# Mutations in an antibody Fv modeled against general stress protein 14

The starting design was an antibody Fv positioned against bacterial general stress protein 14.

Target: MVKESDVCLKTLVVVAHPNLQQSRVNKRWVEELRKHSGEVTVHDLYGAYPEKVLDIGREQALLAECERLVLQFPLQWYSTPPLLKQWLDEVFTTAWLFGPGGKAVAGKELLLAVSIGGAEETYEAGGLIGYTISELTRPLQAFANQIGMTMLPHFKFHGANQAADEQIESSAERYVRHILTPELDPRIARQRMLNEMKQKMQATL

Starting design: VH: EVQLVESGGGLVQPGGSLRLSCAASGYDVSKHRMHWVRQAPGKGLEWVGYNIQYRLRENYNEKFKGRFTISSDKSKNTAYLQMNSLRAEDTAVYYCSRGRGVRYLSYWGQGTLVTVSS VL: DIQMTQSPSSLSASVGDRVTITCRASQANSYTLAWYQQKPGKAPKLLIYSASNLQTGVPSRFSGSGSGTDFTLTISSLQPEDFATYYCQEGISQDFTFGQGTKVEIK

Structure prediction before any mutation:
Amino acid sequence: MVKESDVCLKTLVVVAHPNLQQSRVNKRWVEELRKHSGEVTVHDLYGAYPEKVLDIGREQALLAECERLVLQFPLQWYSTPPLLKQWLDEVFTTAWLFGPGGKAVAGKELLLAVSIGGAEETYEAGGLIGYTISELTRPLQAFANQIGMTMLPHFKFHGANQAADEQIESSAERYVRHILTPELDPRIARQRMLNEMKQKMQATL
Amino acid sequence: EVQLVESGGGLVQPGGSLRLSCAASGYDVSKHRMHWVRQAPGKGLEWVGYNIQYRLRENYNEKFKGRFTISSDKSKNTAYLQMNSLRAEDTAVYYCSRGRGVRYLSYWGQGTLVTVSS
Amino acid sequence: DIQMTQSPSSLSASVGDRVTITCRASQANSYTLAWYQQKPGKAPKLLIYSASNLQTGVPSRFSGSGSGTDFTLTISSLQPEDFATYYCQEGISQDFTFGQGTKVEIK
Repeated sequence: MVKESDVCLKTLVVVAHPNLQQSRVNKRWVEELRKHSGEVTVHDLYGAYPEKVLDIGREQALLAECERLVLQFPLQWYSTPPLLKQWLDEVFTTAWLFGPGGKAVAGKELLLAVSIGGAEETYEAGGLIGYTISELTRPLQAFANQIGMTMLPHFKFHGANQAADEQIESSAERYVRHILTPELDPRIARQRMLNEMKQKMQATL
Repeated sequence: EVQLVESGGGLVQPGGSLRLSCAASGYDVSKHRMHWVRQAPGKGLEWVGYNIQYRLRENYNEKFKGRFTISSDKSKNTAYLQMNSLRAEDTAVYYCSRGRGVRYLSYWGQGTLVTVSS
Repeated sequence: DIQMTQSPSSLSASVGDRVTITCRASQANSYTLAWYQQKPGKAPKLLIYSASNLQTGVPSRFSGSGSGTDFTLTISSLQPEDFATYYCQEGISQDFTFGQGTKVEIK
């Protein structure tokens, strides 16, 4: 018998790694996620679609069940792997997003979990790349805005190819803790604080 | 063990207001969607709306928008349905309900009857 | 709005019969569908989720199938306790729409 108290929100992690079993970081993150199967659904996109022909209806059904969508991927040429781009292009149809019912994903949360081969300092002003991860993922911010999803703070891990095993182990714990934190949206946290201040003022009067 | 208990139903005049309560136990009401579903006598099920307290979000069947408000109080572990400008056609048994996730309603209260008549 | 139409609106059957109830959605996109059972004076009970998955504690004589616009609930061998009204419900959008119900009566 499954205890209800273990399921307070539904998180869908779409993992888009072209070669997941060879990835030290992304593989380890998936292993940690699977210890939380009562709270997280792990969807290995490349594993599910070796022929790269998406079942759009099934993908939309997975999205309908979640409150929080996590896109887990390695940064490849400053962007997503190609199947993740295909998934974004094909699954989020106008009819599904804006047809009758008209709110298929509105208000759901979106979070990026990105592994990056290069060191963090290279992704800053004056670094070899010179752009932050936030700048490079702006197309995904625009996507979230257009479809009514709320973008949450990213999870990032730099230096993936050179990381020591203990750094990778630590990252997996931090990753799961981050994506399972119920209130990650700073705008909601601020609004709640303002509401509590308002109630205290009314009680004092 | 998850339990939901509605209360606050009764007889009310057209144009009146009524607030239903859904007392929850076995889980934290602020961490899940709470749905309200109604059923007019001899009729089918009709979804009213839900709220998500920890995200300060609400969603309503367009039919009830503006007249009905769903809220919750974490300190009392209770959800509420505020019904205003009631009409005879709002006569129904009102259920609170929630699912394991966001869509399939696996836990239901026993219902509370609201009768709107002069 | 997505409309859900169930067929038939009522039926009578004998214990042991195979019973089939259909649900048609007004918009096709292979979305998630649930089936509920409701006995007189009681709250609904979830039977099937995601079109074909059996809820915990539901007897194996119940099954669901379908995709797109057309969905089916089947009771392979009707039992006396299966006398109830059955509702389908779509939920791929964030609004919830129920079918009008199918009443199953025992002869």

Numbering is sequential along each chain, and residues labeled heavy-chain or light-chain are the antibody's. Heavy-chain R33 and R55 formed salt bridges with target E67, and CDR-H3 lay against target A64, E65 and E67. CDR-H2 reached target P182, I188 and Q191, while the light chain met target G57 and the loop from P100 to A106.

All structures and binding outcomes were computed, not measured. Each mutant was compared with the baseline, the best design up to that point.

## 1. Heavy-chain R33Y and R103I; light-chain Q27Y and Q94Y

Following these mutations, predicted binding was reduced. Heavy-chain Y33 kept a hydrogen bond to target E67 in place of the salt bridge, and I103 only grazed target A64 and E65. Light-chain Y94 lost glutamine's hydrogen bonds to the backbone of target K103 and A106. Any of these losses could have contributed.

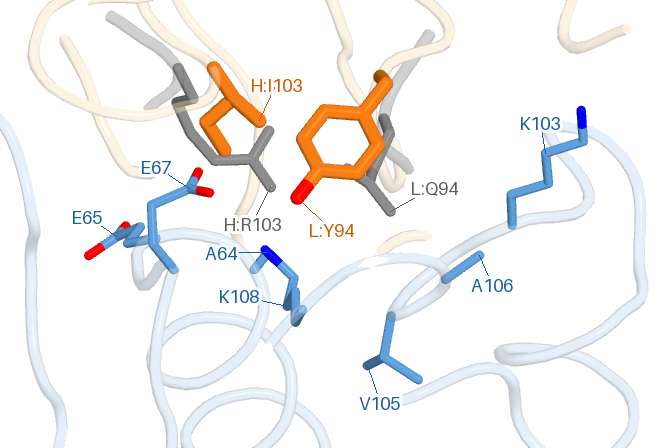
Light-chain Q94Y and heavy-chain R103I near target E65, K103 and A106, with old side chains gray, new ones orange and target residues blue. These views use one predicted model apiece and draw its polar contacts as dashes; the discussion ignores those that don't recur across predictions.

## 2. Heavy-chain G26F, L56D and R98S; light-chain N29D

In the model, this mutant appeared far worse at binding and could not be placed reliably. Only heavy-chain L56 had made steady contact, against target I188 and Q191. Aspartate probably suited that nonpolar contact poorly, although the other mutations may have disturbed the loops.

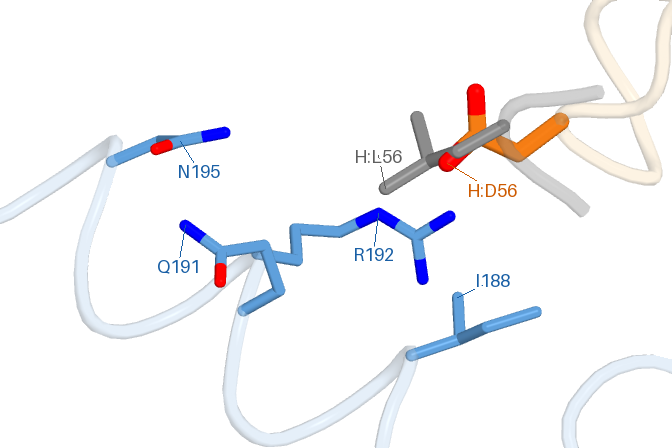
Heavy-chain L56D near target I188 and Q191.

## 3. Heavy-chain R33F and G101T

With this pair, the Fv was predicted to grip better, and the mutant became the baseline. Heavy-chain F33 gave up the salt bridge to target E67 but packed against C8, L9 and E67, and removed a positive charge near target K108. Heavy-chain T101 added contact with target K10. Better packing plausibly outweighed the lost ion pair.

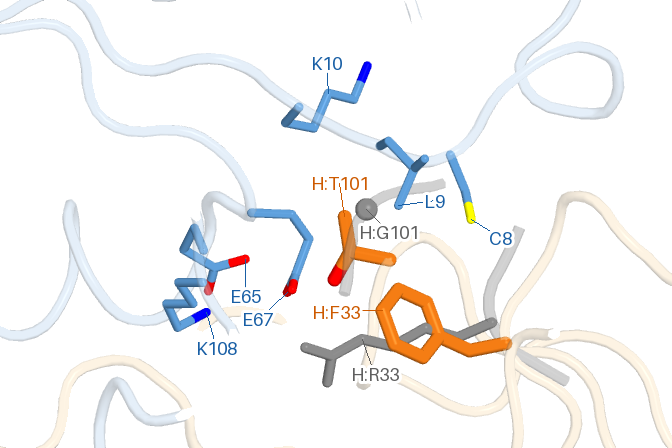
Heavy-chain R33F and G101T near target C8, L9, K10 and E67.

## 4. Heavy-chain R98F, V102I and Y104W; light-chain I92S

The computed verdict was a loss. Light-chain I92 had packed against target Q60, A61 and W96, whereas the small, polar serine made no lasting contact. This may have outweighed the new contacts of heavy-chain I102 with target E67.

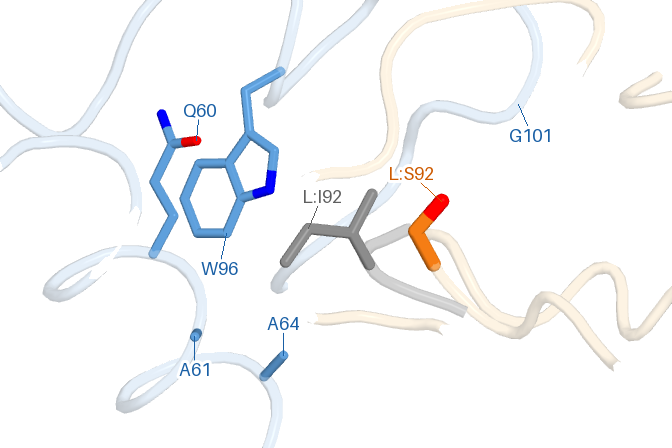
Light-chain I92S near target Q60, A61 and W96.

## 5. Heavy-chain F33Y and R98L; light-chain Y31L and G91R

Predicted binding fell sharply after these mutations. The Fv shifted, leaving heavy-chain Y33 just brushing target L9, and light-chain L31 met target E65 instead of R58 and A61. A new salt bridge from light-chain R91 to target E67 evidently did not compensate.

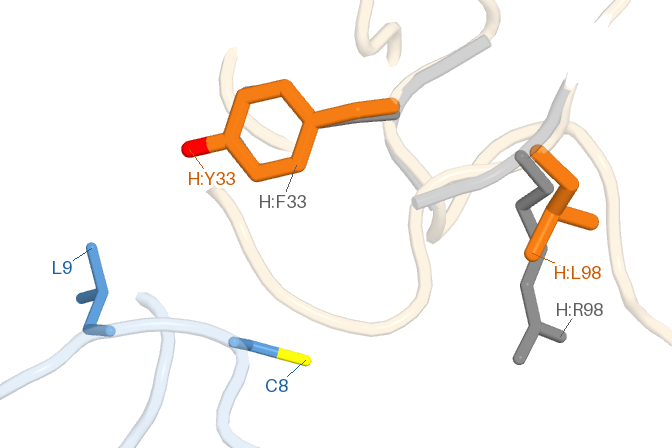
Heavy-chain F33Y and R98L near target C8 and L9, with the old binder overlaid on the new pose.

## 6. Heavy-chain H32Y and V102D; light-chain T32M

This mutant appeared to bind better in the model and was carried forward. Heavy-chain Y32 added hydrogen bonds to target D6, and D102 formed a salt bridge with target K108 despite lying near the acidic E67. The longer, flexible light-chain M32 extended its packing from target A61 to Q60, A64 and W96.

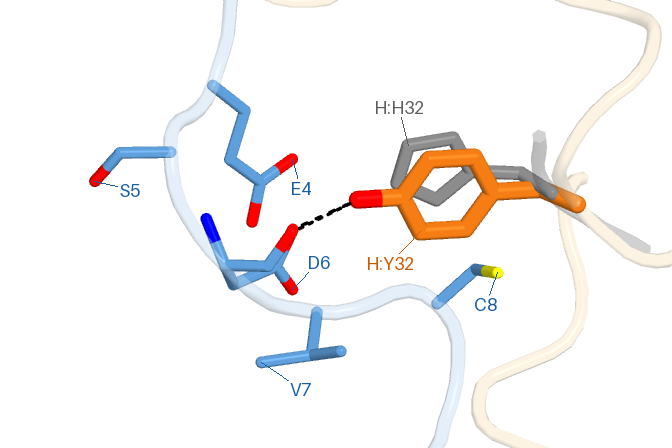
Heavy-chain H32Y near target D6 and C8.

## 7. Heavy-chain Y32H; light-chain S30N and N53H

The predicted grip was about the same, so the baseline stood. Heavy-chain H32 lost the hydrogen bonds to target D6, suggesting that they were dispensable. Light-chain N30 preserved serine's contacts with target G57 and Q60.

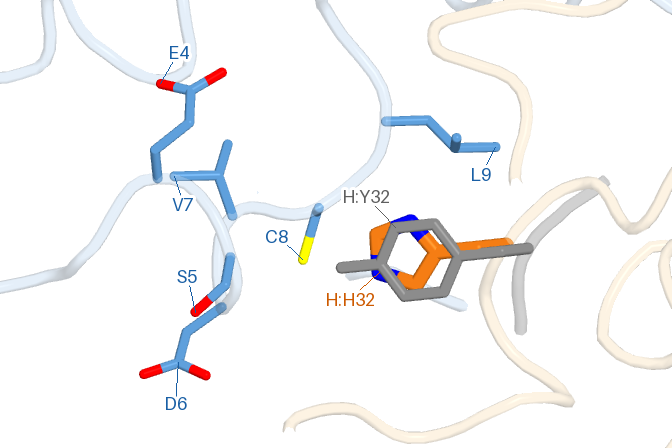
Heavy-chain Y32H near target D6, V7 and L9.

## 8. Heavy-chain G26D and R98K; light-chain Y49N and S50T

The modeled result was a large loss. Heavy-chain K98 lacked arginine's salt bridge to target E4, though that had also vanished in mutant 7 without apparent cost. Light-chain T50 kept its hydrogen bond to target E65, but N49 lost the aromatic packing there, a possible contributor.

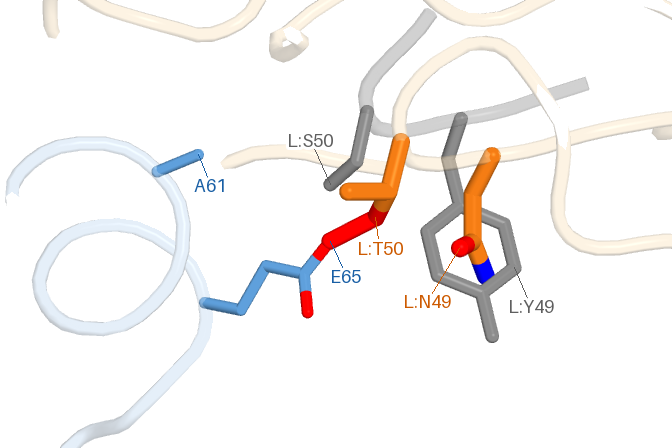
Light-chain S50T and Y49N near target A61 and E65.

## 9. Heavy-chain G26S and R57Y; light-chain Y49V and G91D

Following these mutations, predicted binding dropped steeply, with no dependable pose. Heavy-chain R57 had paired with target E67 and hydrogen-bonded to the A106 backbone. Tyrosine could not supply that charge, and light-chain V49 lacked the ring that had rested on target E65.

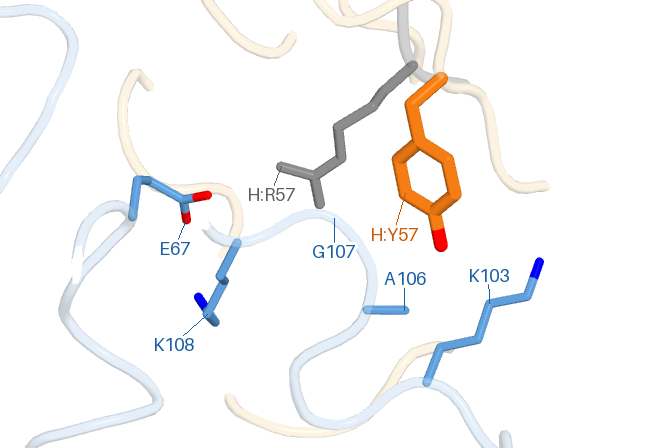
Heavy-chain R57Y near target E67 and A106, with the mutant overlaid on the earlier pose.

## 10. Heavy-chain T101Y; light-chain S93Q

In the model, this pair left the Fv worse at binding. The pose moved, and heavy-chain Y101 lost threonine's packing on target E65. Light-chain Q93 traded target G101 and K103 for W96 and A104. The larger side chains may have fit the original arrangement poorly.

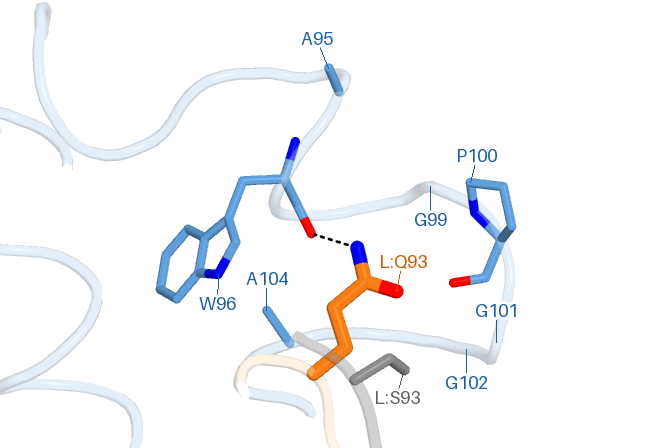
Light-chain S93Q near target W96, G101 and A104.

## 11. Heavy-chain Y32D; light-chain S50G

This mutant was predicted to grip far worse, and its placement was uncertain. Because histidine was tolerated at heavy-chain 32, repulsion between aspartate and target D6 seemed likelier than a need for tyrosine. Light-chain G50 also removed a hydroxyl that had bonded to target E65.

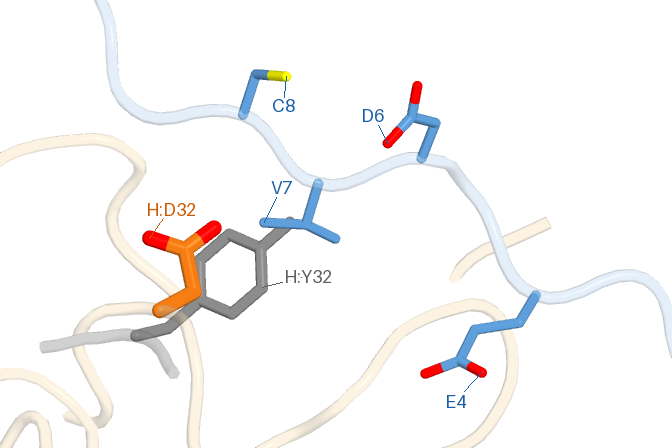
Heavy-chain Y32D near target E4, D6 and C8.

## 12. Heavy-chain Q53E and R55K; light-chain S52D and I92Y

The computed verdict was a gain, making this the baseline. Heavy-chain K55 kept the salt bridge to target E109 without arginine's proximity to target R68, while E53 hardly reached target R192. Light-chain D52 gained a salt bridge to target R58, and Y92 added packing and a hydrogen bond at target W96. Their separate contributions were unresolved.

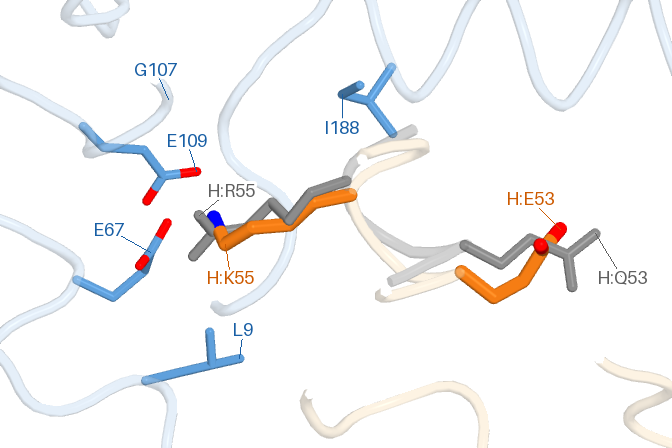
Heavy-chain R55K and Q53E near target E67, E109 and I188.

## 13. Heavy-chain K31R; light-chain F96L

Predicted binding was essentially unaltered, and the baseline was retained. Heavy-chain R31 gained packing on target P182 with no evident net benefit. Neither residue at light-chain 96 made steady target contact.

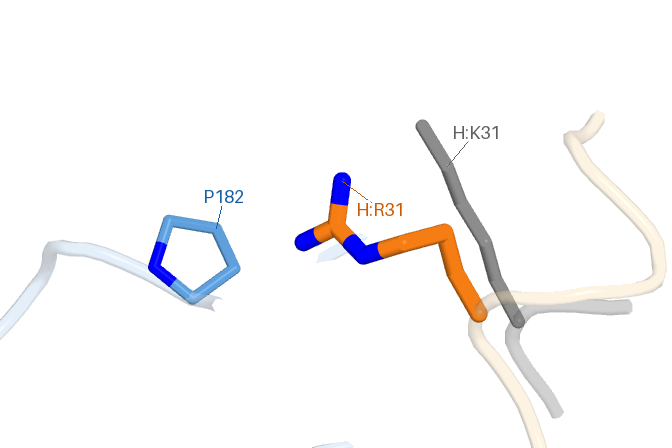
Heavy-chain K31R near target P182.

## 14. Heavy-chain K31R and Y32H; light-chain N29I and S30G

These mutations appeared to improve binding in the model and were kept. Heavy-chain R31 again met target P182, H32 made less contact than tyrosine, and F33 and I52 regained packing on target L9. Light-chain G30 lost its contacts with target G57 and Q60, and I29 made no steady ones. The contacts did not clearly explain the gain.

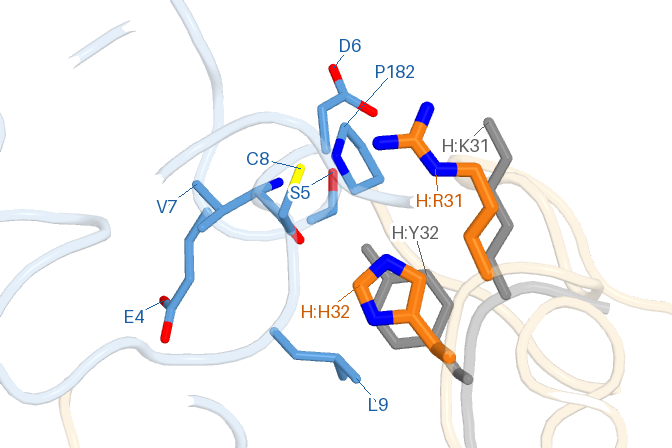
Heavy-chain Y32H and K31R near target V7, C8 and P182.

## Final design and the target's preferences

Mutant 14 was the best overall, with a confidently modeled interface and far better predicted binding than the start. It carried heavy-chain K31R, R33F, Q53E, R55K, G101T and V102D, and light-chain N29I, S30G, T32M, S52D and I92Y.

Final design: VH: EVQLVESGGGLVQPGGSLRLSCAASGYDVSRHFMHWVRQAPGKGLEWVGYNIEYKLRENYNEKFKGRFTISSDKSKNTAYLQMNSLRAEDTAVYYCSRGRTDRYLSYWGQGTLVTVSS VL: DIQMTQSPSSLSASVGDRVTITCRASQAIGYMLAWYQQKPGKAPKLLIYSADNLQTGVPSRFSGSGSGTDFTLTISSLQPEDFATYYCQEGYSQDFTFGQGTKVEIK

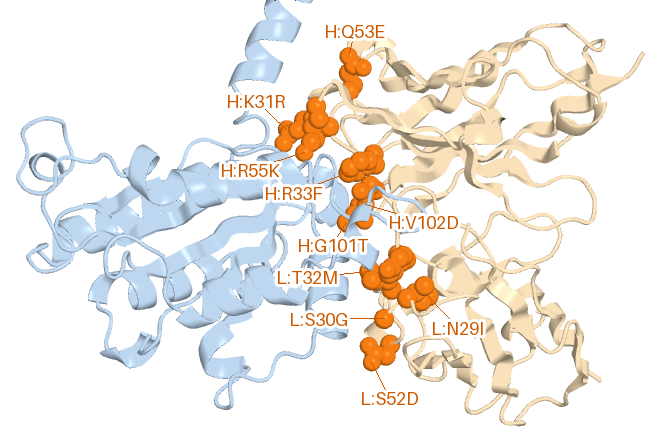
The final complex, with the target pale blue, the binder pale orange and side chains differing from the start as orange spheres.

Because mutations came in groups, these preferences are inferences. The predictions favored sizable nonpolar or aromatic side chains at heavy-chain 33 against target L9, heavy-chain 56 against target I188, and light-chain 32 and 92 against target W96. They also favored complementary charges: basic heavy-chain 55 and 57 at target E109 and E67, acidic heavy-chain 102 at target K108, and acidic light-chain 52 at target R58. Light-chain Y49 and S50 with heavy-chain T101 covered target E65, and light-chain Q94 hydrogen-bonded to the target backbone.

The predictions disfavored mutants with aspartate at heavy-chain 32 or 56, tyrosine at heavy-chain 33, 57 or 101, or smaller residues at light-chain 49 or 92. Every mutant replacing heavy-chain G26 or R98, or light-chain G91, also fared worse, so these are best left unchanged.